Scientist: The target is the regulatory protein GemA from Enterobacteriaceae: MNRAQLLRVIHVARRELRLDEATYRQLLKTHCGGESLRVMSDSQLAKAFAVMKKQGFKVTSKEPPSYDKQSAMIRALWKELASSGTVRDGSLSALNKVVQRQTGVARLEWLNNQQASQVIEQLKKWLARVGRRR

The starting minibinder is: GPLTPDERLAEESARRMEAIKARYLFDAAGFERAFEELMQDFERRAAALQGQEPDLDVEMDLSEPPQRALKYLLANMYAMMELHERQRRAAQ

The predicted pose of the binder on its target:
Amino acid sequence: MNRAQLLRVIHVARRELRLDEATYRQLLKTHCGGESLRVMSDSQLAKAFAVMKKQGFKVTSKEPPSYDKQSAMIRALWKELASSGTVRDGSLSALNKVVQRQTGVARLEWLNNQQASQVIEQLKKWLARVGRRR
Amino acid sequence: GPLTPDERLAEESARRMEAIKARYLFDAAGFERAFEELMQDFERRAAALQGQEPDLDVEMDLSEPPQRALKYLLANMYAMMELHERQRRAAQ
Repeated sequence: MNRAQLLRVIHVARRELRLDEATYRQLLKTHCGGESLRVMSDSQLAKAFAVMKKQGFKVTSKEPPSYDKQSAMIRALWKELASSGTVRDGSLSALNKVVQRQTGVARLEWLNNQQASQVIEQLKKWLARVGRRR
Repeated sequence: GPLTPDERLAEESARRMEAIKARYLFDAAGFERAFEELMQDFERRAAALQGQEPDLDVEMDLSEPPQRALKYLLANMYAMMELHERQRRAAQ
């Protein structure tokens, strides 16, 4: 990985691990020899990323329960559409049919990040159109 | 209704990543160049939404839609790098 790629994945790793500033800076000092990314060599950045992976950060497409928040958002948007009378059938079964039509995935809990974001964006657009007309 | 600028950035970046993956499925160098262009565009637009210039040394201040898109872009970068490495080994 080059320097730009390392910087990008380290920033995402910090956020996913929920490291506060003090903990993050201590991790960099203790394990990587630097206090901030700006002054670290490519070798020090590679070590920082390796330490973050050891702390449990994963960059795979098989992201587990990180979708719980997105799934909750999708269900909340669907409930709003149903309560406004826009959607007659507010059931999870009806929601999964919409999900399958948009993404090809049979169940909303099986969506990856991109698919879940697309469904959220579509439902927000739908709800905004309804709110404008009502 | 219309997407917010944050939502538009996220949607457009994710769609562009899917196109890049398909186009460069067997071309590691082409993928690397196209991905870097996508990331620079994403970073410039994300910084501009906050009235700032991009700075890779500092974590971007992203709302939820572009933050999810960023995770998606980097996860797919990793998947494609691993795919291209397997292709390289199979050709040796």

None of these binders has been made or tested, so structures and binding effects alike are predictions.

In the first round, will the target be bound less tightly after the binder replacements E59D and R68S?

Colleague: Yes, less tightly, by prediction. In the binder's loop, Asp59 keeps the contacts Glu59 has with the target, resting against His11 and forming a salt bridge with Arg15. Position 68 has no lasting contact either way. However, the pose shifts, and packing against target Arg15 by Gln67 and against target Phe49 by Tyr78 is lost. Neither replacement can be blamed alone.

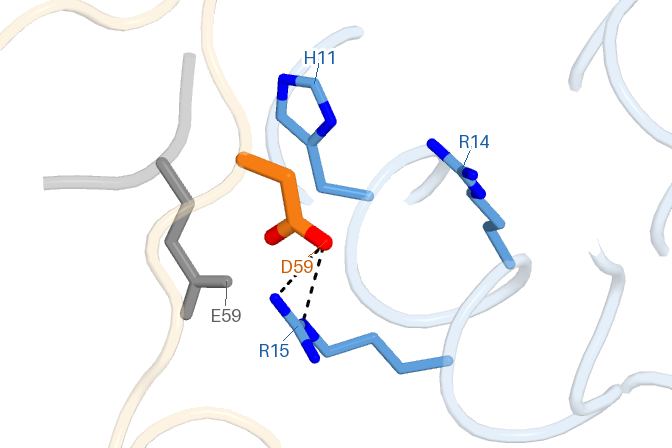
E59D beside target His11, Arg14 and Arg15, with the old side chain gray, the new one orange and target residues blue. The close-ups each come from a single predicted structure, whose polar contacts are dashed; the description keeps to bonds found in a majority of the models.

Scientist: If we introduce Y78M and M81Q, should we expect the binder to improve?

Colleague: Yes, improvement is expected, and this becomes the parent sequence. In binder helix 3, Met78 retains the tyrosine's contacts with target Met1, Phe49 and Val59 and adds Val9. Gln81 hydrogen-bonds to target Gln5, which Met81 only grazes, and binder Glu32 bonds to it too. A flexible chain may fit the nonpolar patch while an amide suits its polar edge, though the contributions can't be separated.

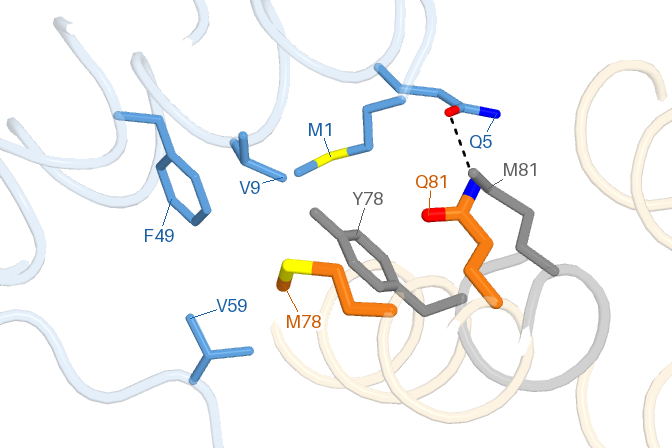
Y78M and M81Q with target Met1, Gln5, Val9, Phe49 and Val59.

Scientist: Is binding impaired by Q67D?

Colleague: Yes, it is predicted to be impaired. Gln67, in binder helix 3, lies against target Arg15, and aspartate trades that packing for a salt bridge. The charge pair may not repay the loss of the longer side chain's fit.

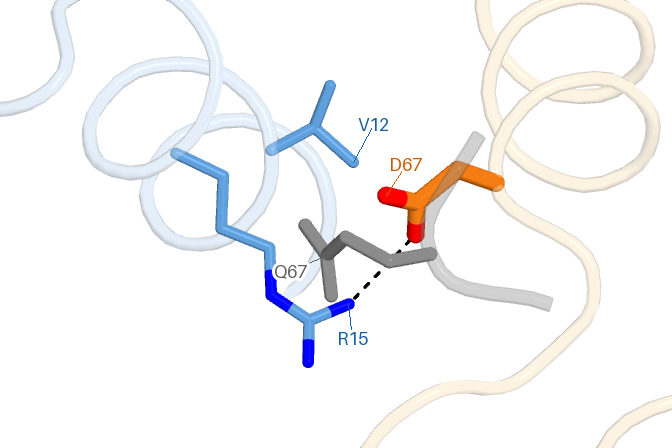
Q67D with target Val12 and Arg15.

Scientist: Can you tell me whether E59W with L74D damages the interface?

Colleague: Yes, predicted binding suffers badly, and no reliable bound arrangement emerges. In the parent sequence, binder Glu59 pairs with target Arg15, while Leu74 nestles against target Arg8, Val9 and Val12. Removing a salt bridge and pressing a charge against valines could both be costly.

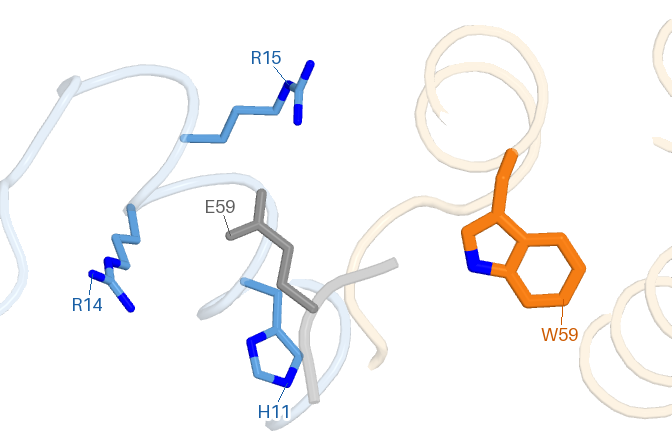
E59W laid onto the earlier pose, with target His11, Arg14 and Arg15.

Scientist: Will the target be held less tightly after L74W?

Colleague: Yes, far less tightly in the prediction. Tryptophan touches the same target residues as leucine, plus Gln5. But binder Glu32 and Met77 lose their contacts with target Gln5, and binder Lys71 leaves target Val12. Despite gains elsewhere, the large ring seems to disturb its neighbors.

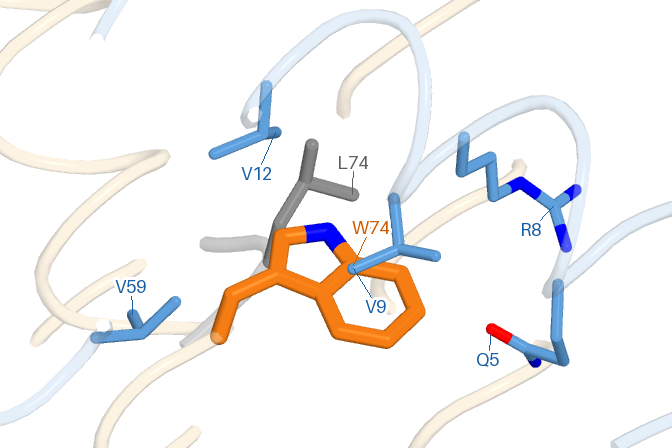
L74W with target Gln5, Arg8, Val9, Val12 and Val59.

Scientist: Should we expect a better binder with M17L and A22E?

Colleague: Yes, a gain is expected, and both join the parent sequence. These helix 1 positions have no persistent target contact before or after. Binder Ala75 picks up target Val59 and binder Tyr72 releases target Lys62, which doesn't really explain the result.

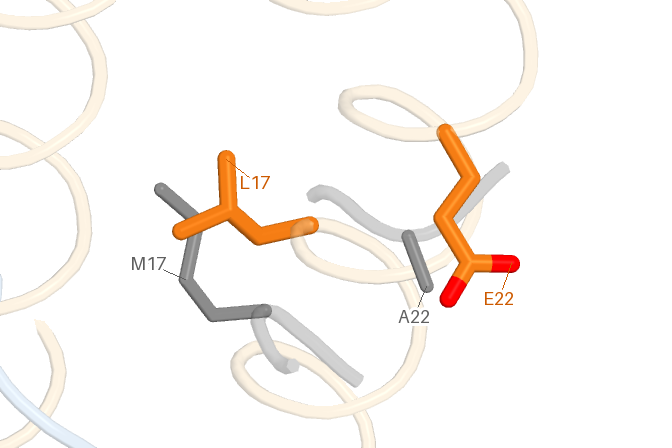
M17L and A22E, with no target residue near enough to draw.

Scientist: Does E43Y impair binding?

Colleague: Yes, computed binding weakens. Glu43, in binder helix 2, both leans on target Arg8 and forms a salt bridge with it. Tyrosine keeps only the packing, so the negative charge probably matters more than the backbone hydrogen bonds gained elsewhere.

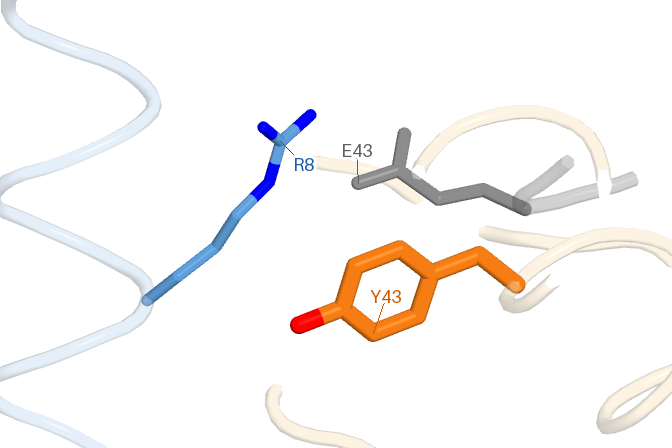
E43Y with target Arg8.

Scientist: Could you say whether A75E harms the interface?

Colleague: Yes, binding is expected to suffer. Ala75 in binder helix 3 sits against target Val59, whereas glutamate only brushes target Lys58 and Thr60. The binder shifts, giving up contacts with target Glu63, Pro65 and Tyr67. A long, charged side chain apparently fits poorly here.

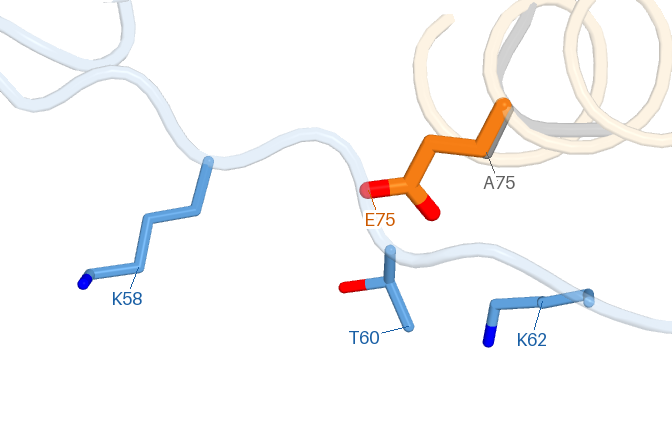
A75E with target Lys58, Thr60 and Lys62, the old binder laid onto the new pose.

Scientist: Will the target be bound less tightly after E43W and V58N?

Colleague: Yes, much less tightly, as modelled. Trp43 loses the salt bridge and hardly reaches target Arg8. Binder loop position 58 is marginal as either residue, but nearby Asp55 loses its bridge to target Arg38. The decline agrees with E43Y, although V58N may contribute.

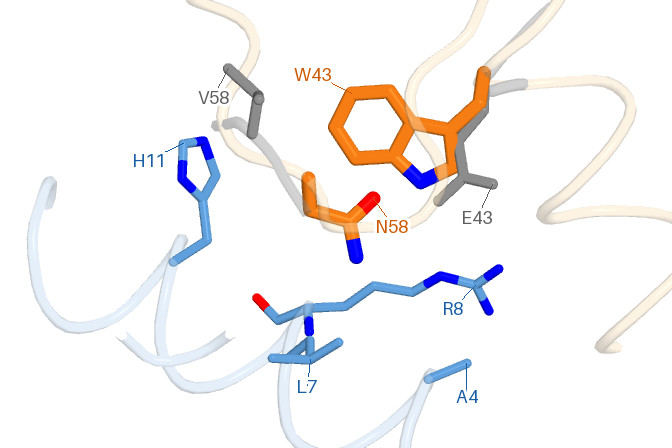
V58N and E43W with target Ala4, Leu7, Arg8 and His11, the old binder laid onto the new pose.

Scientist: If we introduce E36L and N76D, should the binder improve?

Colleague: No, expect a steep decline. Glu36 in binder helix 2 also pairs with target Arg8, which leucine cannot do. In helix 3, Asp76 loses the asparagine's faint touch on target Ser61, and the pose moves. The missing salt bridge is a plausible cause, but it isn't isolated.

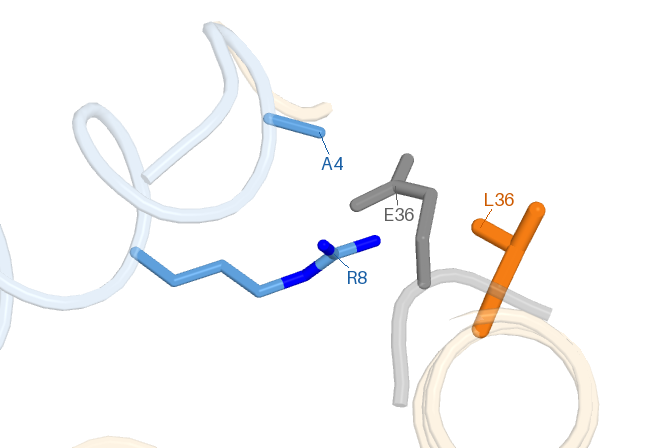
E36L with target Ala4 and Arg8.

Scientist: Is binding impaired by E43W together with Y72M?

Colleague: Yes, severely, according to the prediction. The bridge to target Arg8 goes again. Tyr72 in binder helix 3 lies along the target loop at Ser61, Glu63, Pro64 and Pro65, while methionine finds no stable contact in the shifted pose. Aromatic rings often stack well on prolines, so both losses may count.

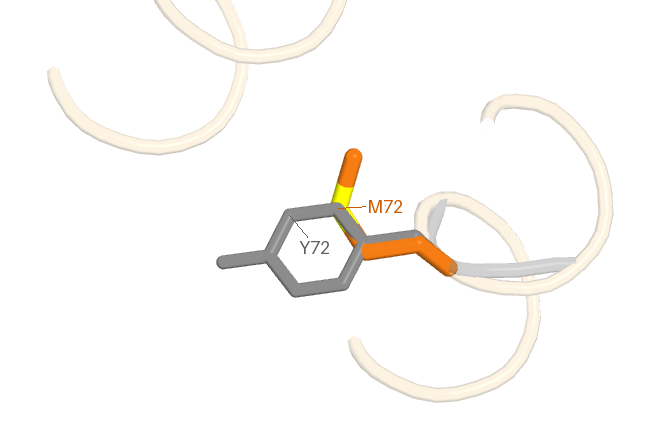
Y72M, the old binder laid onto the new pose, with no target residue near enough to draw.

Scientist: Can you tell me whether Q81R damages the interface?

Colleague: Yes, predicted binding suffers. Arginine gives up the hydrogen bond to target Gln5 and settles against target Met1, which binder Met78 no longer touches. That suggests the shorter, neutral amide suits this position better.

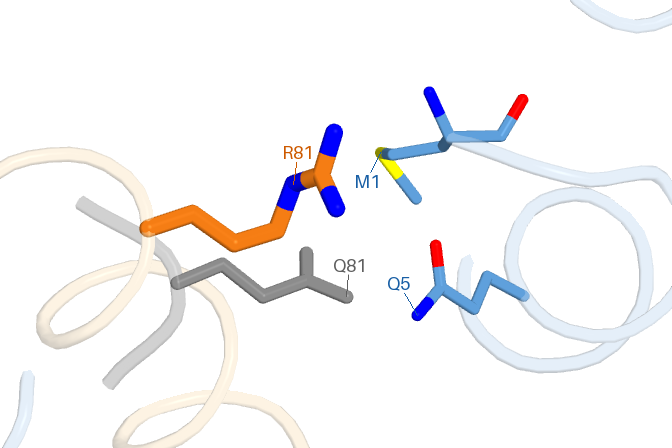
Q81R with target Met1 and Gln5.

Scientist: Will L56E loosen the hold on the target?

Colleague: Yes, a looser hold is predicted. This binder loop position keeps its backbone hydrogen bond to target His11. Glutamate gains a salt bridge with target Arg3 and touches Leu7, but abandons the leucine's packing against target Ala4 and Arg8. That nonpolar fit appears to be worth more.

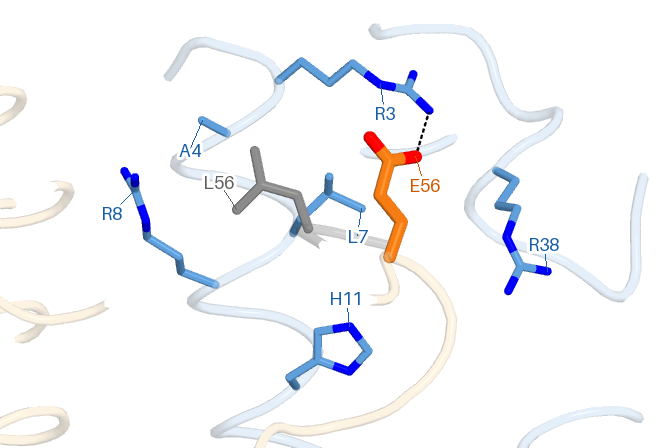
L56E with target Arg3, Ala4, Leu7, Arg8 and His11.

Scientist: Should we expect E32H to improve the binder?

Colleague: No, expect a decline. Glu32 in binder helix 2 hydrogen-bonds to target Gln5, while histidine merely skims target Asn2 and Gln5. Its ring presumably cannot place a bonding atom where the flexible glutamate does.

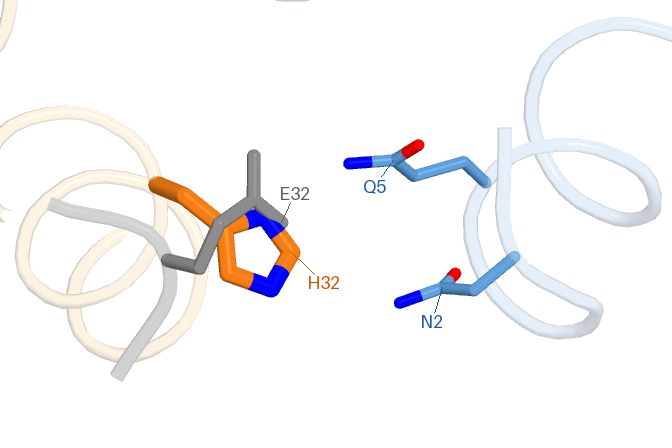
E32H with target Asn2 and Gln5.

Scientist: Is binding impaired by D57Y?

Colleague: Not at all; it is predicted to be enhanced, and Tyr57 enters the parent sequence. Asp57 in the binder loop forms a salt bridge with target Arg38. Tyrosine instead spreads across target Arg3, Leu7, Leu37 and Arg38 and hydrogen-bonds to Arg3. A ring can cover both leucines and arginine stems, which probably outweighs losing that bridge and the one from binder Glu59 to target Arg15.

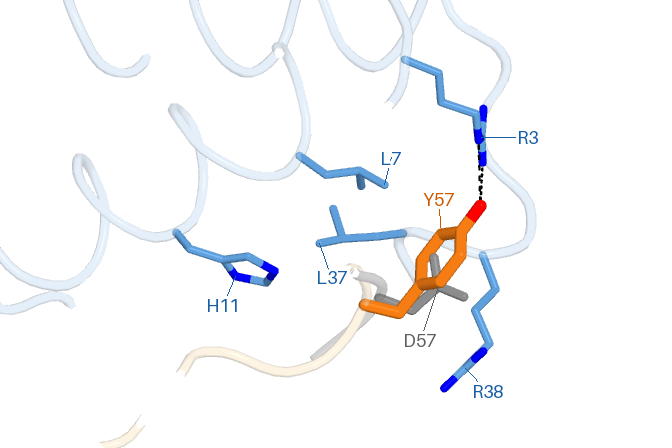
D57Y with target Arg3, Leu7, His11, Leu37 and Arg38.

Scientist: Would you be able to say whether L74R hurts the interface?

Colleague: Yes, computed binding suffers greatly. Binder Leu74 rests against target Arg8, Val9 and Val12, and with arginine there the binder cannot be placed with confidence. A positive charge beside valines and another arginine is likely unfavorable. Together with L74W, this suggests both size and polarity matter.

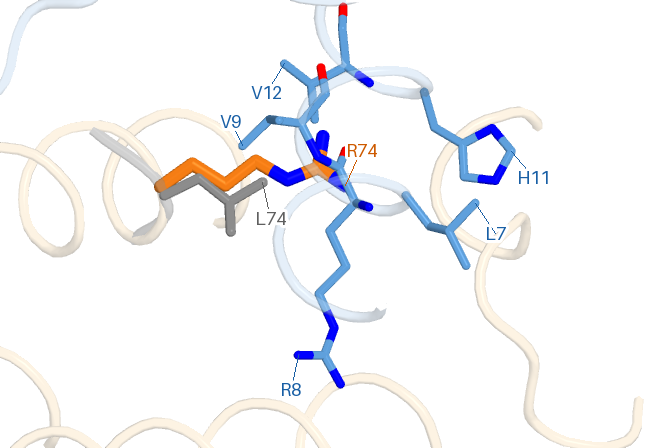
L74R laid onto the earlier pose, with target Arg8, Val9 and Val12.

Scientist: Will the target be bound less tightly after L70F and K71L?

Colleague: Yes, far less tightly by prediction, with no dependable pose. In the parent sequence, both helix 3 residues touch target Val12, and Lys71 forms a salt bridge with target Glu16. Added bulk, lost charge or both could be responsible.

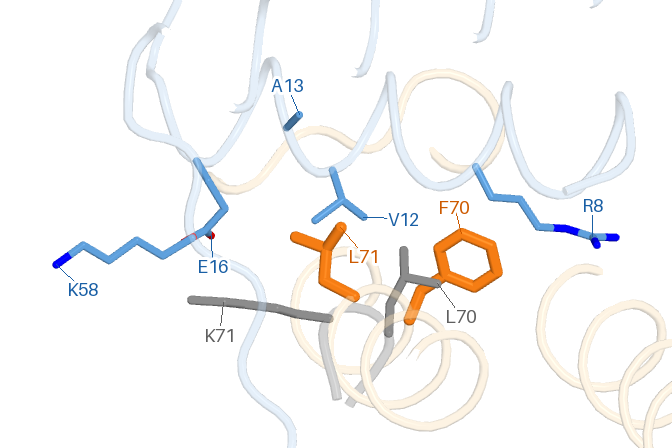
K71L and L70F laid onto the earlier pose, with target Val12, Ala13 and Glu16.

Scientist: If we introduce E36K and M60A, should we expect improvement?

Colleague: No, expect a large decline. Lys36 loses the salt bridge to target Arg8 and carries the same charge as that former partner. In the binder loop, Ala60 gains a backbone hydrogen bond to target Arg15, which Met60 scarcely touches, while Leu62 loses its own. The charge reversal seems the likelier cause, though the pair leaves that open.

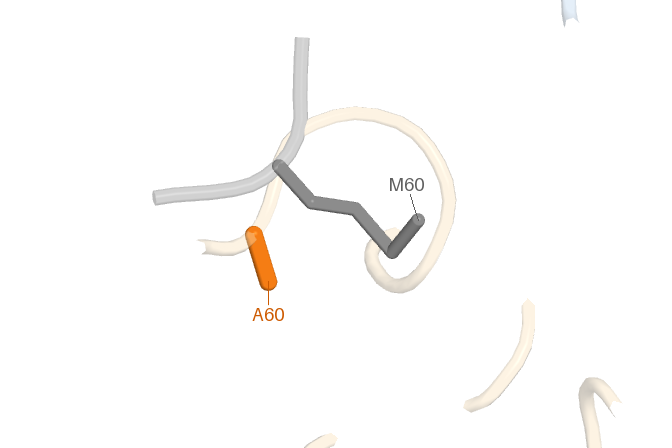
M60A, with no target residue near enough to draw.

Scientist: Do Y57Q and L62E impair binding?

Colleague: Yes, heavy impairment is predicted. Gln57 keeps none of the tyrosine's contacts. Glu62, also in the binder loop, exchanges a backbone bond to target Arg15 for a bridge to target Arg18, but approaches the like-charged target Glu16. Binder Asp55 and Leu56 lose contacts too, suggesting the loop's grip loosens more widely.

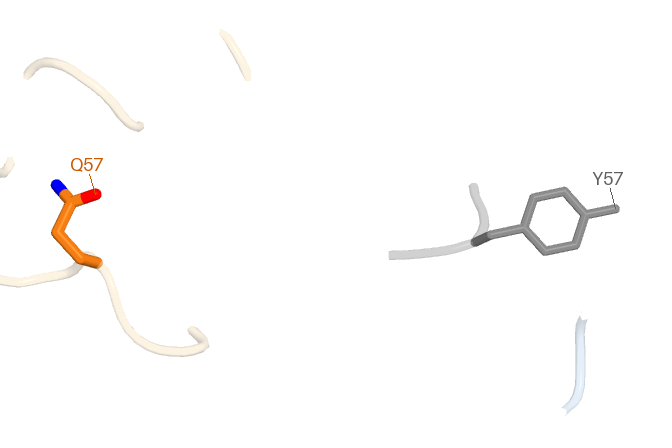
Y57Q, the old binder laid onto the new pose, with no target residue near enough to draw.

Scientist: Which design comes out best overall?

Colleague: The one carrying M17L, A22E, D57Y, Y78M and M81Q. It is predicted to bind far better than the start, with a confidently modelled interface. Its sequence is: GPLTPDERLAEESARRLEAIKERYLFDAAGFERAFEELMQDFERRAAALQGQEPDLYVEMDLSEPPQRALKYLLANMMAMQELHERQRRAAQ

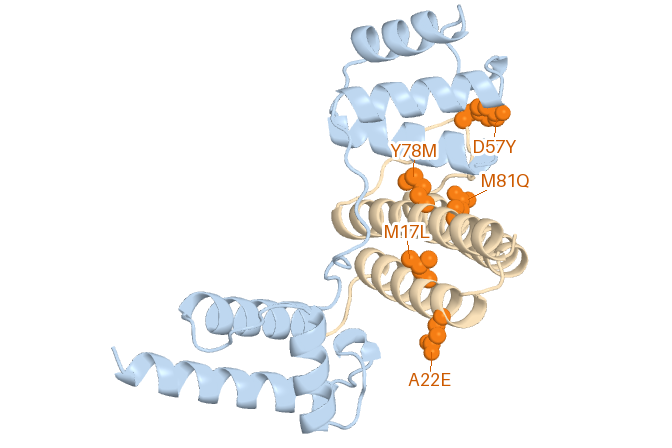
The final complex, with the target pale blue, the binder pale orange and side chains that differ from the start as orange spheres.

Scientist: What does this target want from a binder?

Colleague: The predictions favor a nonpolar center on binder helix 3, with Leu74 against target Val9 and Val12, a small Ala75, and Met78 reaching target Phe49 and Val59. Around it, they favor acidic Glu36 and Glu43 facing target Arg8, Glu32 and Gln81 hydrogen-bonding to target Gln5, and Gln67 against target Arg15. The binder loop does best with nonpolar Leu56 and aromatic Tyr57. Binder Leu70, Lys71 and Tyr72 also look worth keeping, although they, like Glu36 and Met78, are judged only through paired replacements.

The predictions argue against bulk or charge at binder position 74, and against removing the acids around target Arg8. They also warn against trading good packing for a new salt bridge: although this target surface is rich in arginine, binder positions 56, 57 and 67 all fare better with a neutral side chain that packs than with the acid tried there.